Binder design against a Butyrivibrio ParE toxin

A lone tyrosine stood out on the helical binding site of the target, the ParE toxin of a type II parDE toxin-antitoxin system from unclassified Butyrivibrio. The site also held small alanines and several aspartates.

Target sequence: MNVFEVKATTQAEEQIREIAYHISVTLQAPDAAAAMLDDLDEAFETISKNPERQFLVEEEPWHSEGVRKIKVKNYLVYFWIDIEHAAVQVTGVCYAKRDQKKFLSKMDLH

Starting 86-residue minibinder: MLEKFFPDLEPGKIEIKVPKLHKEEVERYLDAMAKRIKKEEGVKSVEALILKDENGNVPLARLKFGRKRIYLIYDPEKKILTIEVR

Predicted structure:
Amino acid sequence: MNVFEVKATTQAEEQIREIAYHISVTLQAPDAAAAMLDDLDEAFETISKNPERQFLVEEEPWHSEGVRKIKVKNYLVYFWIDIEHAAVQVTGVCYAKRDQKKFLSKMDLH
Amino acid sequence: MLEKFFPDLEPGKIEIKVPKLHKEEVERYLDAMAKRIKKEEGVKSVEALILKDENGNVPLARLKFGRKRIYLIYDPEKKILTIEVR
């Protein structure tokens, strides 16, 4: 079984913090924020083990860059596979019903 | 005061009455817990997350190590801190 190290860009880490902040502070639901963090950790476990099974993003240039996505409940996690370093680079985390074209246009790959 | 409270690492939760939970207090607590966890559990790293609201309270914090998570969840209206091991 091949296990990939899961890394996140600074931007993706801030997106996770922003989502957790919104749920815990703005929506006053810190239990729900904790549940969301647990759900994301499960998604990271999935892409650590089977990153190649996740669909490529259809839009260019991300498709050609090898960017993939996994949906976890109400969220999408964007990543690409660094095969040479046996790693998965998480590049974005967002609410799934958000405008994905707009989100992708601002996404850092590194 | 909070630094003296170290939960066991079995799943469960504990509620503590806390008038205010400021970031500095949480940081000291998580730092002390992380050092103890590294020593007692033999893990190489403990990841910390701390979220601060506009009033300086911390509604949510987390320590993550291996497959375990310790959440600090604060209700400022009830003034109750829940420490939950998952």

All structures and outcomes were computed predictions, with nothing measured at the bench. Each design was made by editing the current lead, the best binder so far, and was compared with it.

1. Arg67Lys changed a binder loop arginine that paired with target Glu45 and lay near the like-charged target Lys49. Predicted affinity after the edit was essentially unchanged. Lysine kept the salt bridge and avoided the positive neighbour, apparently to little benefit, so the starting design remained the current lead.

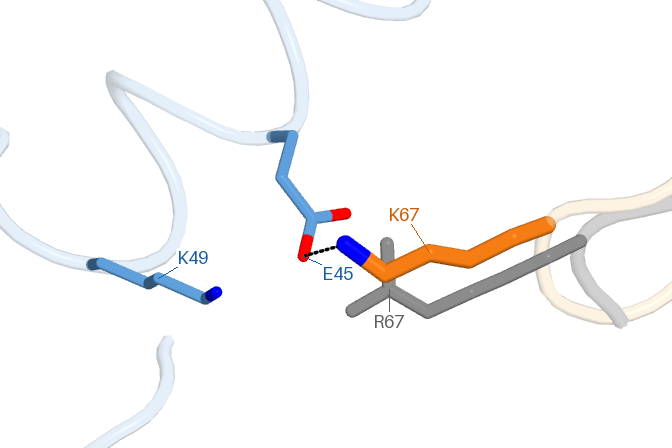
Arg67Lys, with the old side chain gray, the new one orange, and target Glu45 and Lys49 blue. Only one of the repeated predictions is pictured each time, with dashes for its possible hydrogen bonds; the discussion ignores those that don't recur across predictions.

2. Leu49Tyr, Tyr71Thr and Ile73Arg replaced strand residues that touched target Arg17, Ala34/Asp38 and Pro30/Asp31, respectively. The modelled hold became far looser. Tyr49 met target Leu37 and Arg73 paired with target Asp31, but Thr71 lost the tyrosine's packing and hydrogen bonds, and binder Arg69 left target Asp41. Losing the ring was a plausible cause, though not isolated.

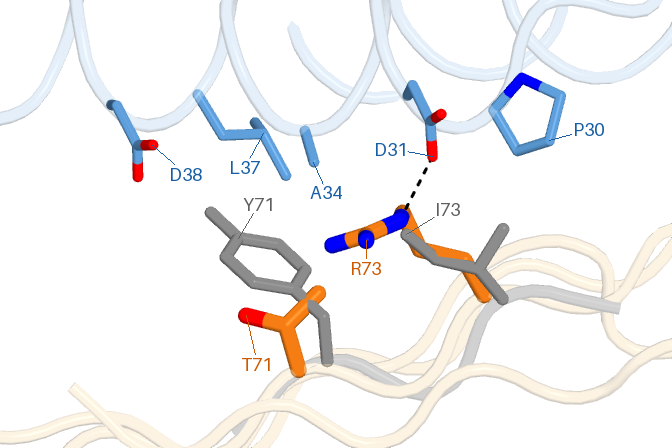
Ile73Arg and Tyr71Thr beside target Pro30, Asp31, Ala34 and Asp38.

3. Leu51Gln put a polar amide where a strand leucine rested against target Ala20. With it in place, the binder was predicted to bind about as well. Gln51 touched target Ala20 and Tyr21, while binder Leu49 and the Ile50 backbone lost target Arg17, perhaps an even trade.

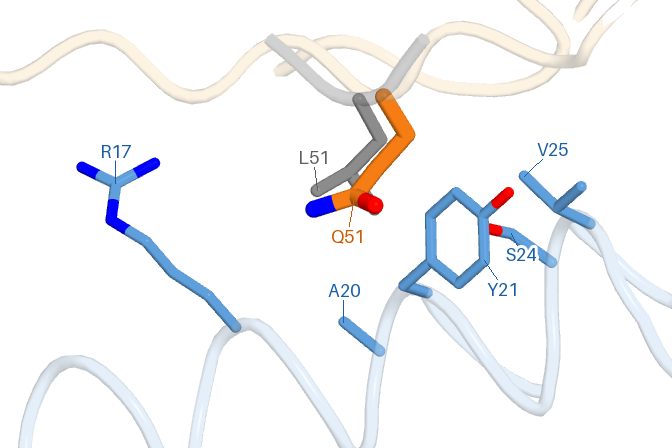
Leu51Gln among target Arg17, Ala20 and Tyr21.

4. Glu54Leu, Leu60Thr and Arg67Lys came together. Loop residue Glu54 had grazed target Tyr21 and Val25, strand residue Leu60 had covered target Ser24 and Ala33, and Arg67 had paired with target Glu45. Predicted affinity fell sharply, and the binder could not be placed reliably. Since Arg67Lys alone was neutral, suspicion fell on the other edits, especially the smaller, polar Thr60.

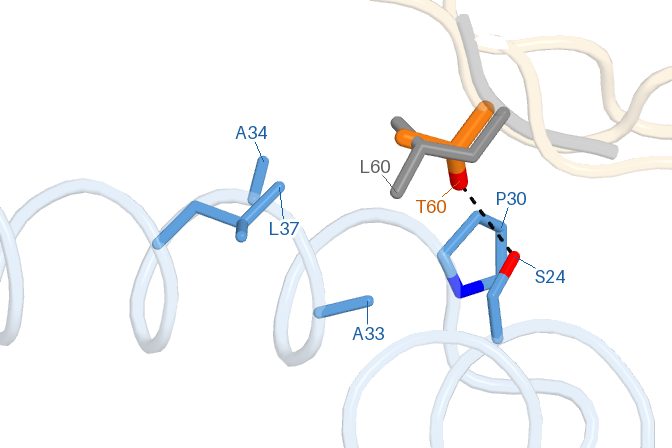
Leu60Thr with target Ser24, Ala33 and Ala34.

5. Pro76Lys replaced a loop proline that had no lasting contact with the target. The computed hold tightened, and this design became the current lead. Lys76 only brushed target Gln28, too little to explain the gain. A freer loop or extra positive charge near an acidic surface may have helped.

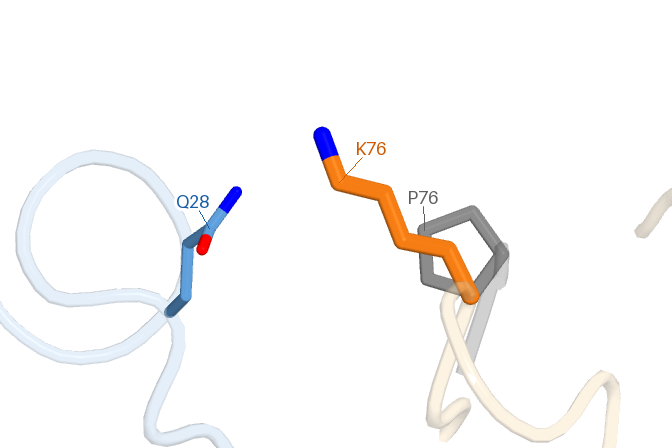
Pro76Lys near target Gln28.

6. Arg69Phe removed a strand arginine that formed salt bridges with target Asp38 and Asp41. With phenylalanine there, the binder was expected to bind worse. The ring lay against target Asp41, and binder Lys64 lost its packing on that residue. A neutral ring probably could not replace charge pairing on this acidic patch.

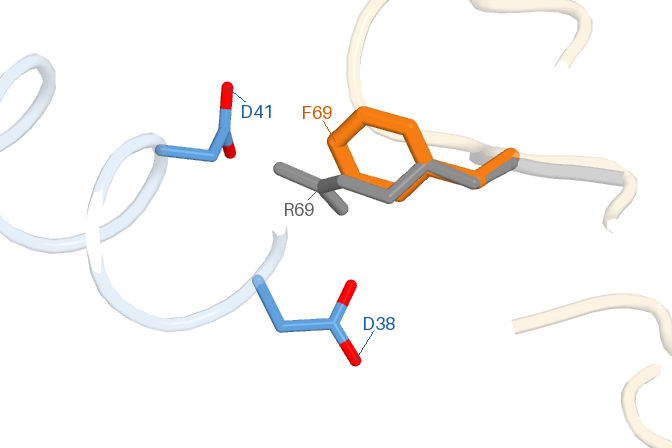
Arg69Phe opposite target Asp38 and Asp41.

7. Lys52Arg altered a loop residue skimming target Tyr21, and Tyr71Phe removed the hydroxyl that hydrogen-bonded to target Asp38 and the Ala34 backbone. Predicted affinity stayed about level. Arg52 remained peripheral, while Phe71 lay across target Ala34, Leu37 and Asp38, suggesting that the ring mattered more than its hydroxyl. Neither edit was kept.

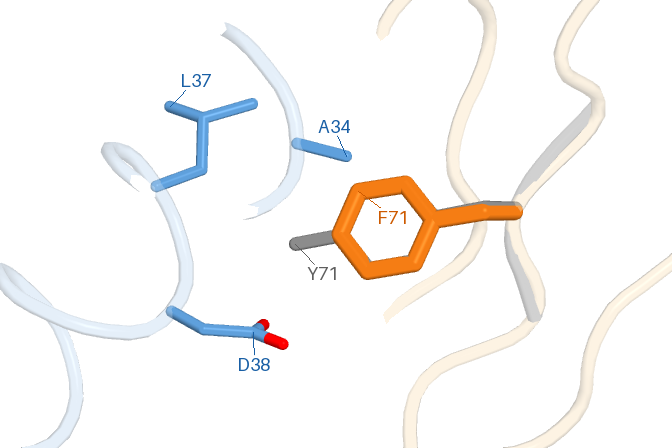
Tyr71Phe with target Ala34, Leu37 and Asp38.

8. Asp53Tyr and Leu60His replaced a loop aspartate resting on target Val25 and the leucine on target Ala33. The modelled hold was far looser, and no dependable arrangement of the complex emerged. Polar histidine may have suited the alanine surface poorly, but the bulky Tyr53 could equally have been responsible.

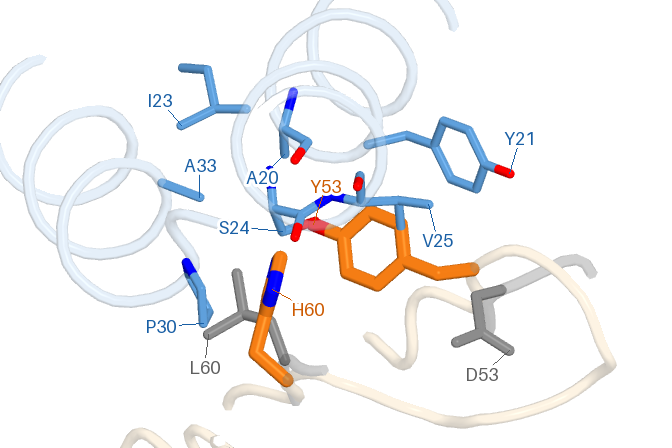
Leu60His and Asp53Tyr overlaid on the earlier design's pose, with target Tyr21, Ser24, Val25 and Ala33.

9. Leu51Tyr and Asp53Asn changed the residues touching target Ala20 and Val25, respectively. With both in place, the binder was predicted to bind much worse. Tyr51 spread over target Arg17, Ala20 and Tyr21, Asn53 made only glancing contact, and binder Ile50 lost its backbone hydrogen bond. That loss had been tolerated in design 3, leaving the added hydroxyl or the missing negative charge as possible causes.

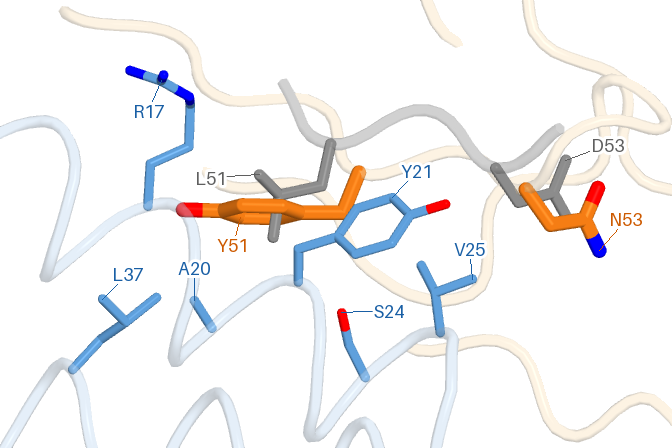
Leu51Tyr and Asp53Asn beside target Arg17, Ala20, Tyr21 and Val25.

10. Asp53Asn, at the contact with target Val25, recurred with Ile73Phe, at the contact with target Pro30. Computed affinity was greatly reduced. Asn53 met target Tyr21 and Val25, Phe73 covered target Pro30, Asp31 and Ala34, and the binder's Ile50 hydrogen bond disappeared again. The contacts did not explain so large a drop. Asp53Asn, shared with design 9, was a suspect but was never tested alone.

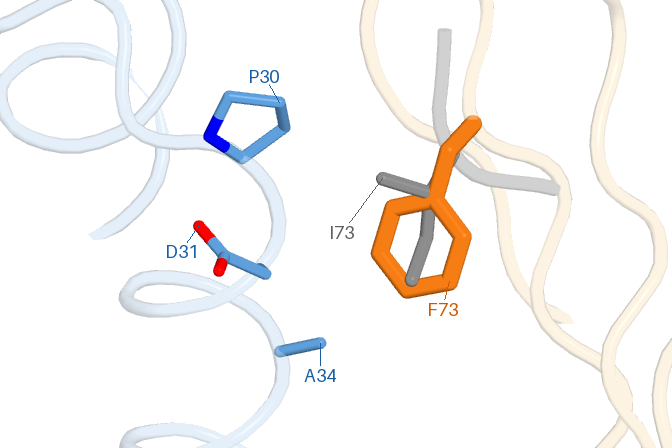
Ile73Phe with target Pro30, Asp31 and Ala34.

11. Ile50Gln and Arg86Gln edited a strand residue whose backbone bonded to target Arg17 and the terminal arginine paired with target Asp38. The predicted hold was neither tighter nor looser. Gln50 hardly reached its former partner, and Gln86 exchanged the salt bridge for a hydrogen bond. Both original interactions therefore seemed dispensable.

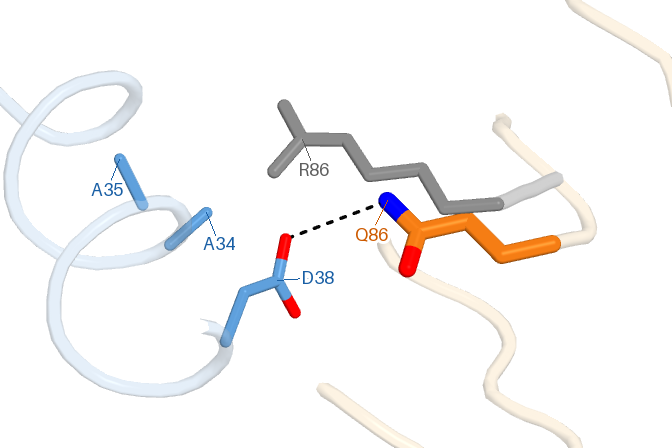
Arg86Gln near target Ala34, Ala35 and Asp38.

12. Lys52Ser, Ile73Lys and Arg86Phe changed residues that had grazed target Tyr21, leaned on target Pro30 and paired with target Asp38. The edited binder was expected to bind better and became the current lead. Lys73 formed a salt bridge with target Asp31, while Ser52 stayed marginal and Phe86 made no persistent contact. Binder Leu49, Leu51 and Arg69 gained packing, although Arg69 lost its bridge to target Asp41 and binder Asp53 left target Val25. The new charge pair may have helped, but a similar pair had not rescued design 2, and no edit could be credited alone.

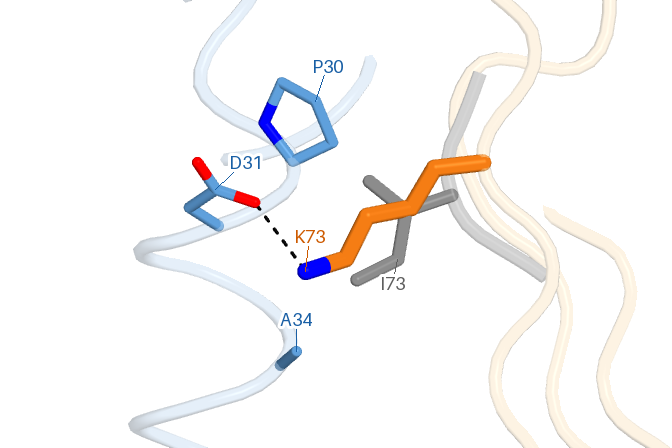
Ile73Lys with target Pro30, Asp31 and Ala34.

13. Leu49Ile, Ser52Phe and Arg62Trp replaced a leucine on target Arg17 and Leu37, a serine skimming target Tyr21 and Val25, and a strand arginine paired with target Asp41. Predicted affinity declined. Trp62 touched target Ala34, Leu37 and Asp41 and hydrogen-bonded to target Asp38, Ile49 kept only target Leu37, and Phe52 remained peripheral. The indole's contacts perhaps failed to offset the lost salt bridge and disturbances at binder Leu60, Arg67 and Tyr71.

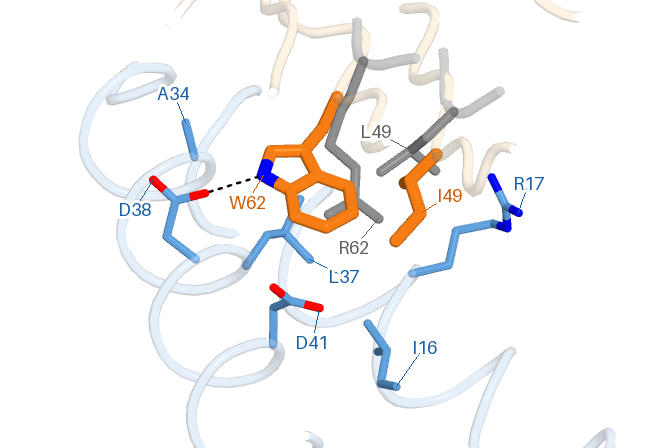
Arg62Trp and Leu49Ile among target Arg17, Leu37, Asp38 and Asp41.

14. Leu49Phe and Leu60Met replaced the leucines covering target Arg17/Leu37 and Ser24/Ala33/Ala34. The modelled hold loosened. Phe49 kept the same partners, but Met60 lost target Ser24, and binder Arg67 lost its bridge to target Glu45. Leucine's branched shape may have fitted better at either position or both.

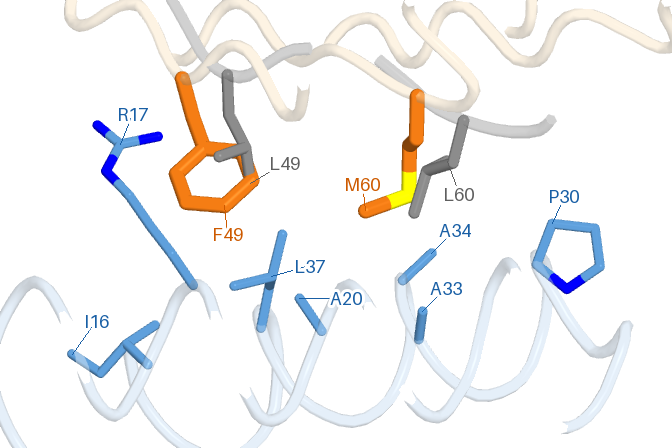
Leu60Met and Leu49Phe with target Arg17, Ala33, Ala34 and Leu37.

15. Arg62Leu, Tyr71Gln and Lys73Gln removed the positive partners of target Asp41 and Asp31, along with the ring on target Ala34 and Asp38. The binder was then predicted to bind far worse, with no trustworthy placement. Losing charge pairing and aromatic packing together probably left too little to anchor it.

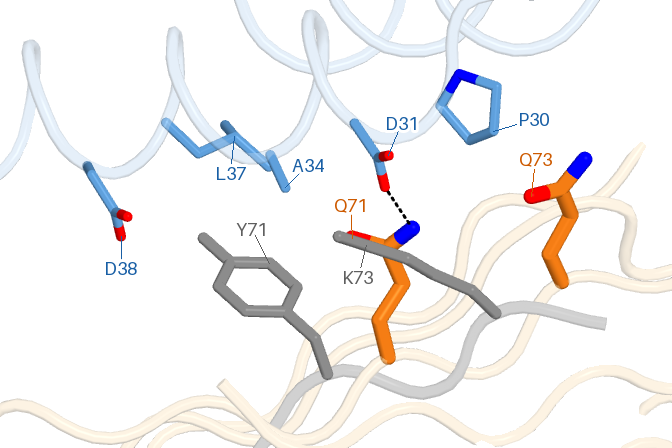
Tyr71Gln and Lys73Gln beside target Asp31, Ala34 and Asp38.

16. Leu51Phe enlarged the residue on target Arg17, Ala20 and Tyr21, and Leu72Phe changed a strand residue with no regular target contact. Predicted affinity improved, and both edits entered the current lead. Phe51 kept the same partners and Phe72 stayed out of contact, while the binder's Ile50 hydrogen bond and some Lys64 and Lys73 packing disappeared. A nonpolar ring may have fitted more snugly beside target Tyr21, though Phe72 could have acted through the fold.

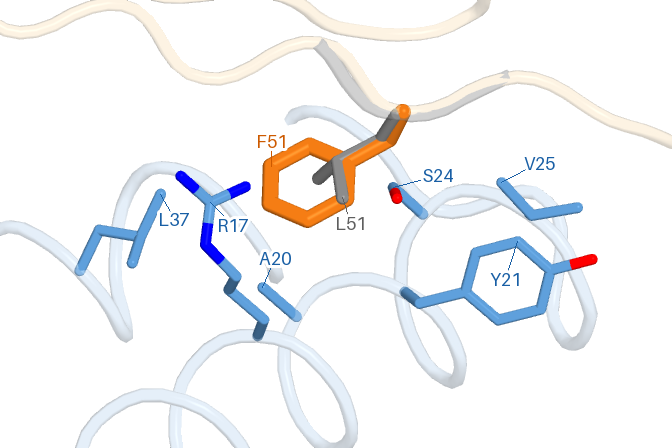
Leu51Phe among target Arg17, Ala20 and Tyr21.

17. Lys4Glu reversed a loop charge and Phe86Arg restored the terminal arginine, both at positions lacking stable target contact. The computed hold stayed about the same, and neither edit was kept. Glu4 made no lasting contact. Arg86 paired with target Asp38 and binder Arg69 with target Asp41, but lost packing at binder Arg69 and Lys73 may have cancelled any benefit.

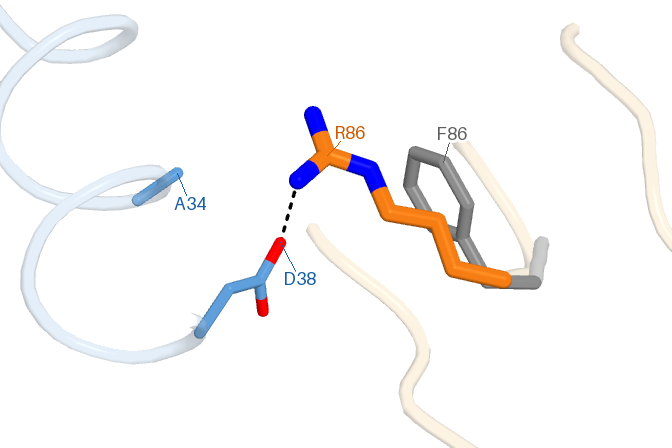
Phe86Arg near target Ala34 and Asp38.

18. Ser52Ala removed the hydroxyl from a loop residue that brushed target Tyr21 and Val25. With alanine in place, the binder was expected to bind much as before, so the current lead stood. Ala52 made the same faint contacts, consistent with a tolerant edge position.

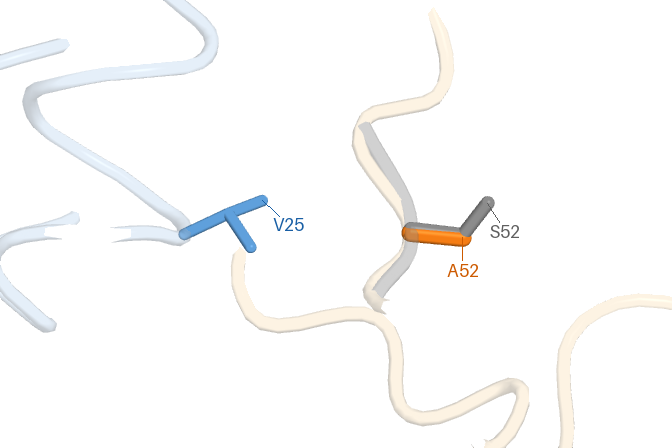
Ser52Ala near target Val25.

Design 16 was the best overall, with a confidently modelled interface and far better predicted binding than the start. It carried Leu51Phe, Lys52Ser, Leu72Phe, Ile73Lys, Pro76Lys and Arg86Phe.

Final sequence: MLEKFFPDLEPGKIEIKVPKLHKEEVERYLDAMAKRIKKEEGVKSVEALIFSDENGNVPLARLKFGRKRIYFKYDKEKKILTIEVF

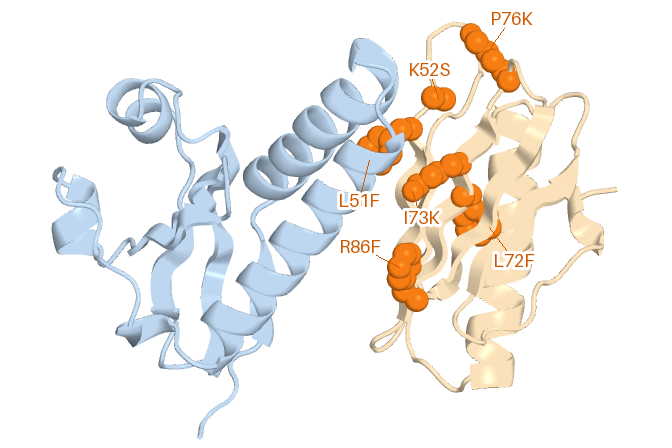
The final complex, with the target pale blue, the binder pale orange, and side chains differing from the start as orange spheres.

The predictions favored binder strands that laid nonpolar side chains across the target's helices: Leu49 on target Arg17 and Leu37, Phe51 on target Arg17, Ala20 and Tyr21, and Leu60 on target Ser24 and Ala33. Binder position 71 suited a ring, tyrosine or phenylalanine, over target Ala34 and Asp38. The target's aspartates suited positive partners, with binder Arg62 and Lys64 facing Asp41, binder Arg69 facing Asp38, and binder Lys73 facing Asp31. Lysine was also preferred over proline at binder position 76, while positions 52, 67 and 86 appeared more tolerant.

The predictions disfavored trading binder Arg69 for a neutral ring. On the weaker evidence of combined edits, they also argued against replacing binder Leu49, Asp53, Leu60 or Arg62, or putting a smaller polar residue at position 71. Extra contacts alone did not reliably improve predicted binding.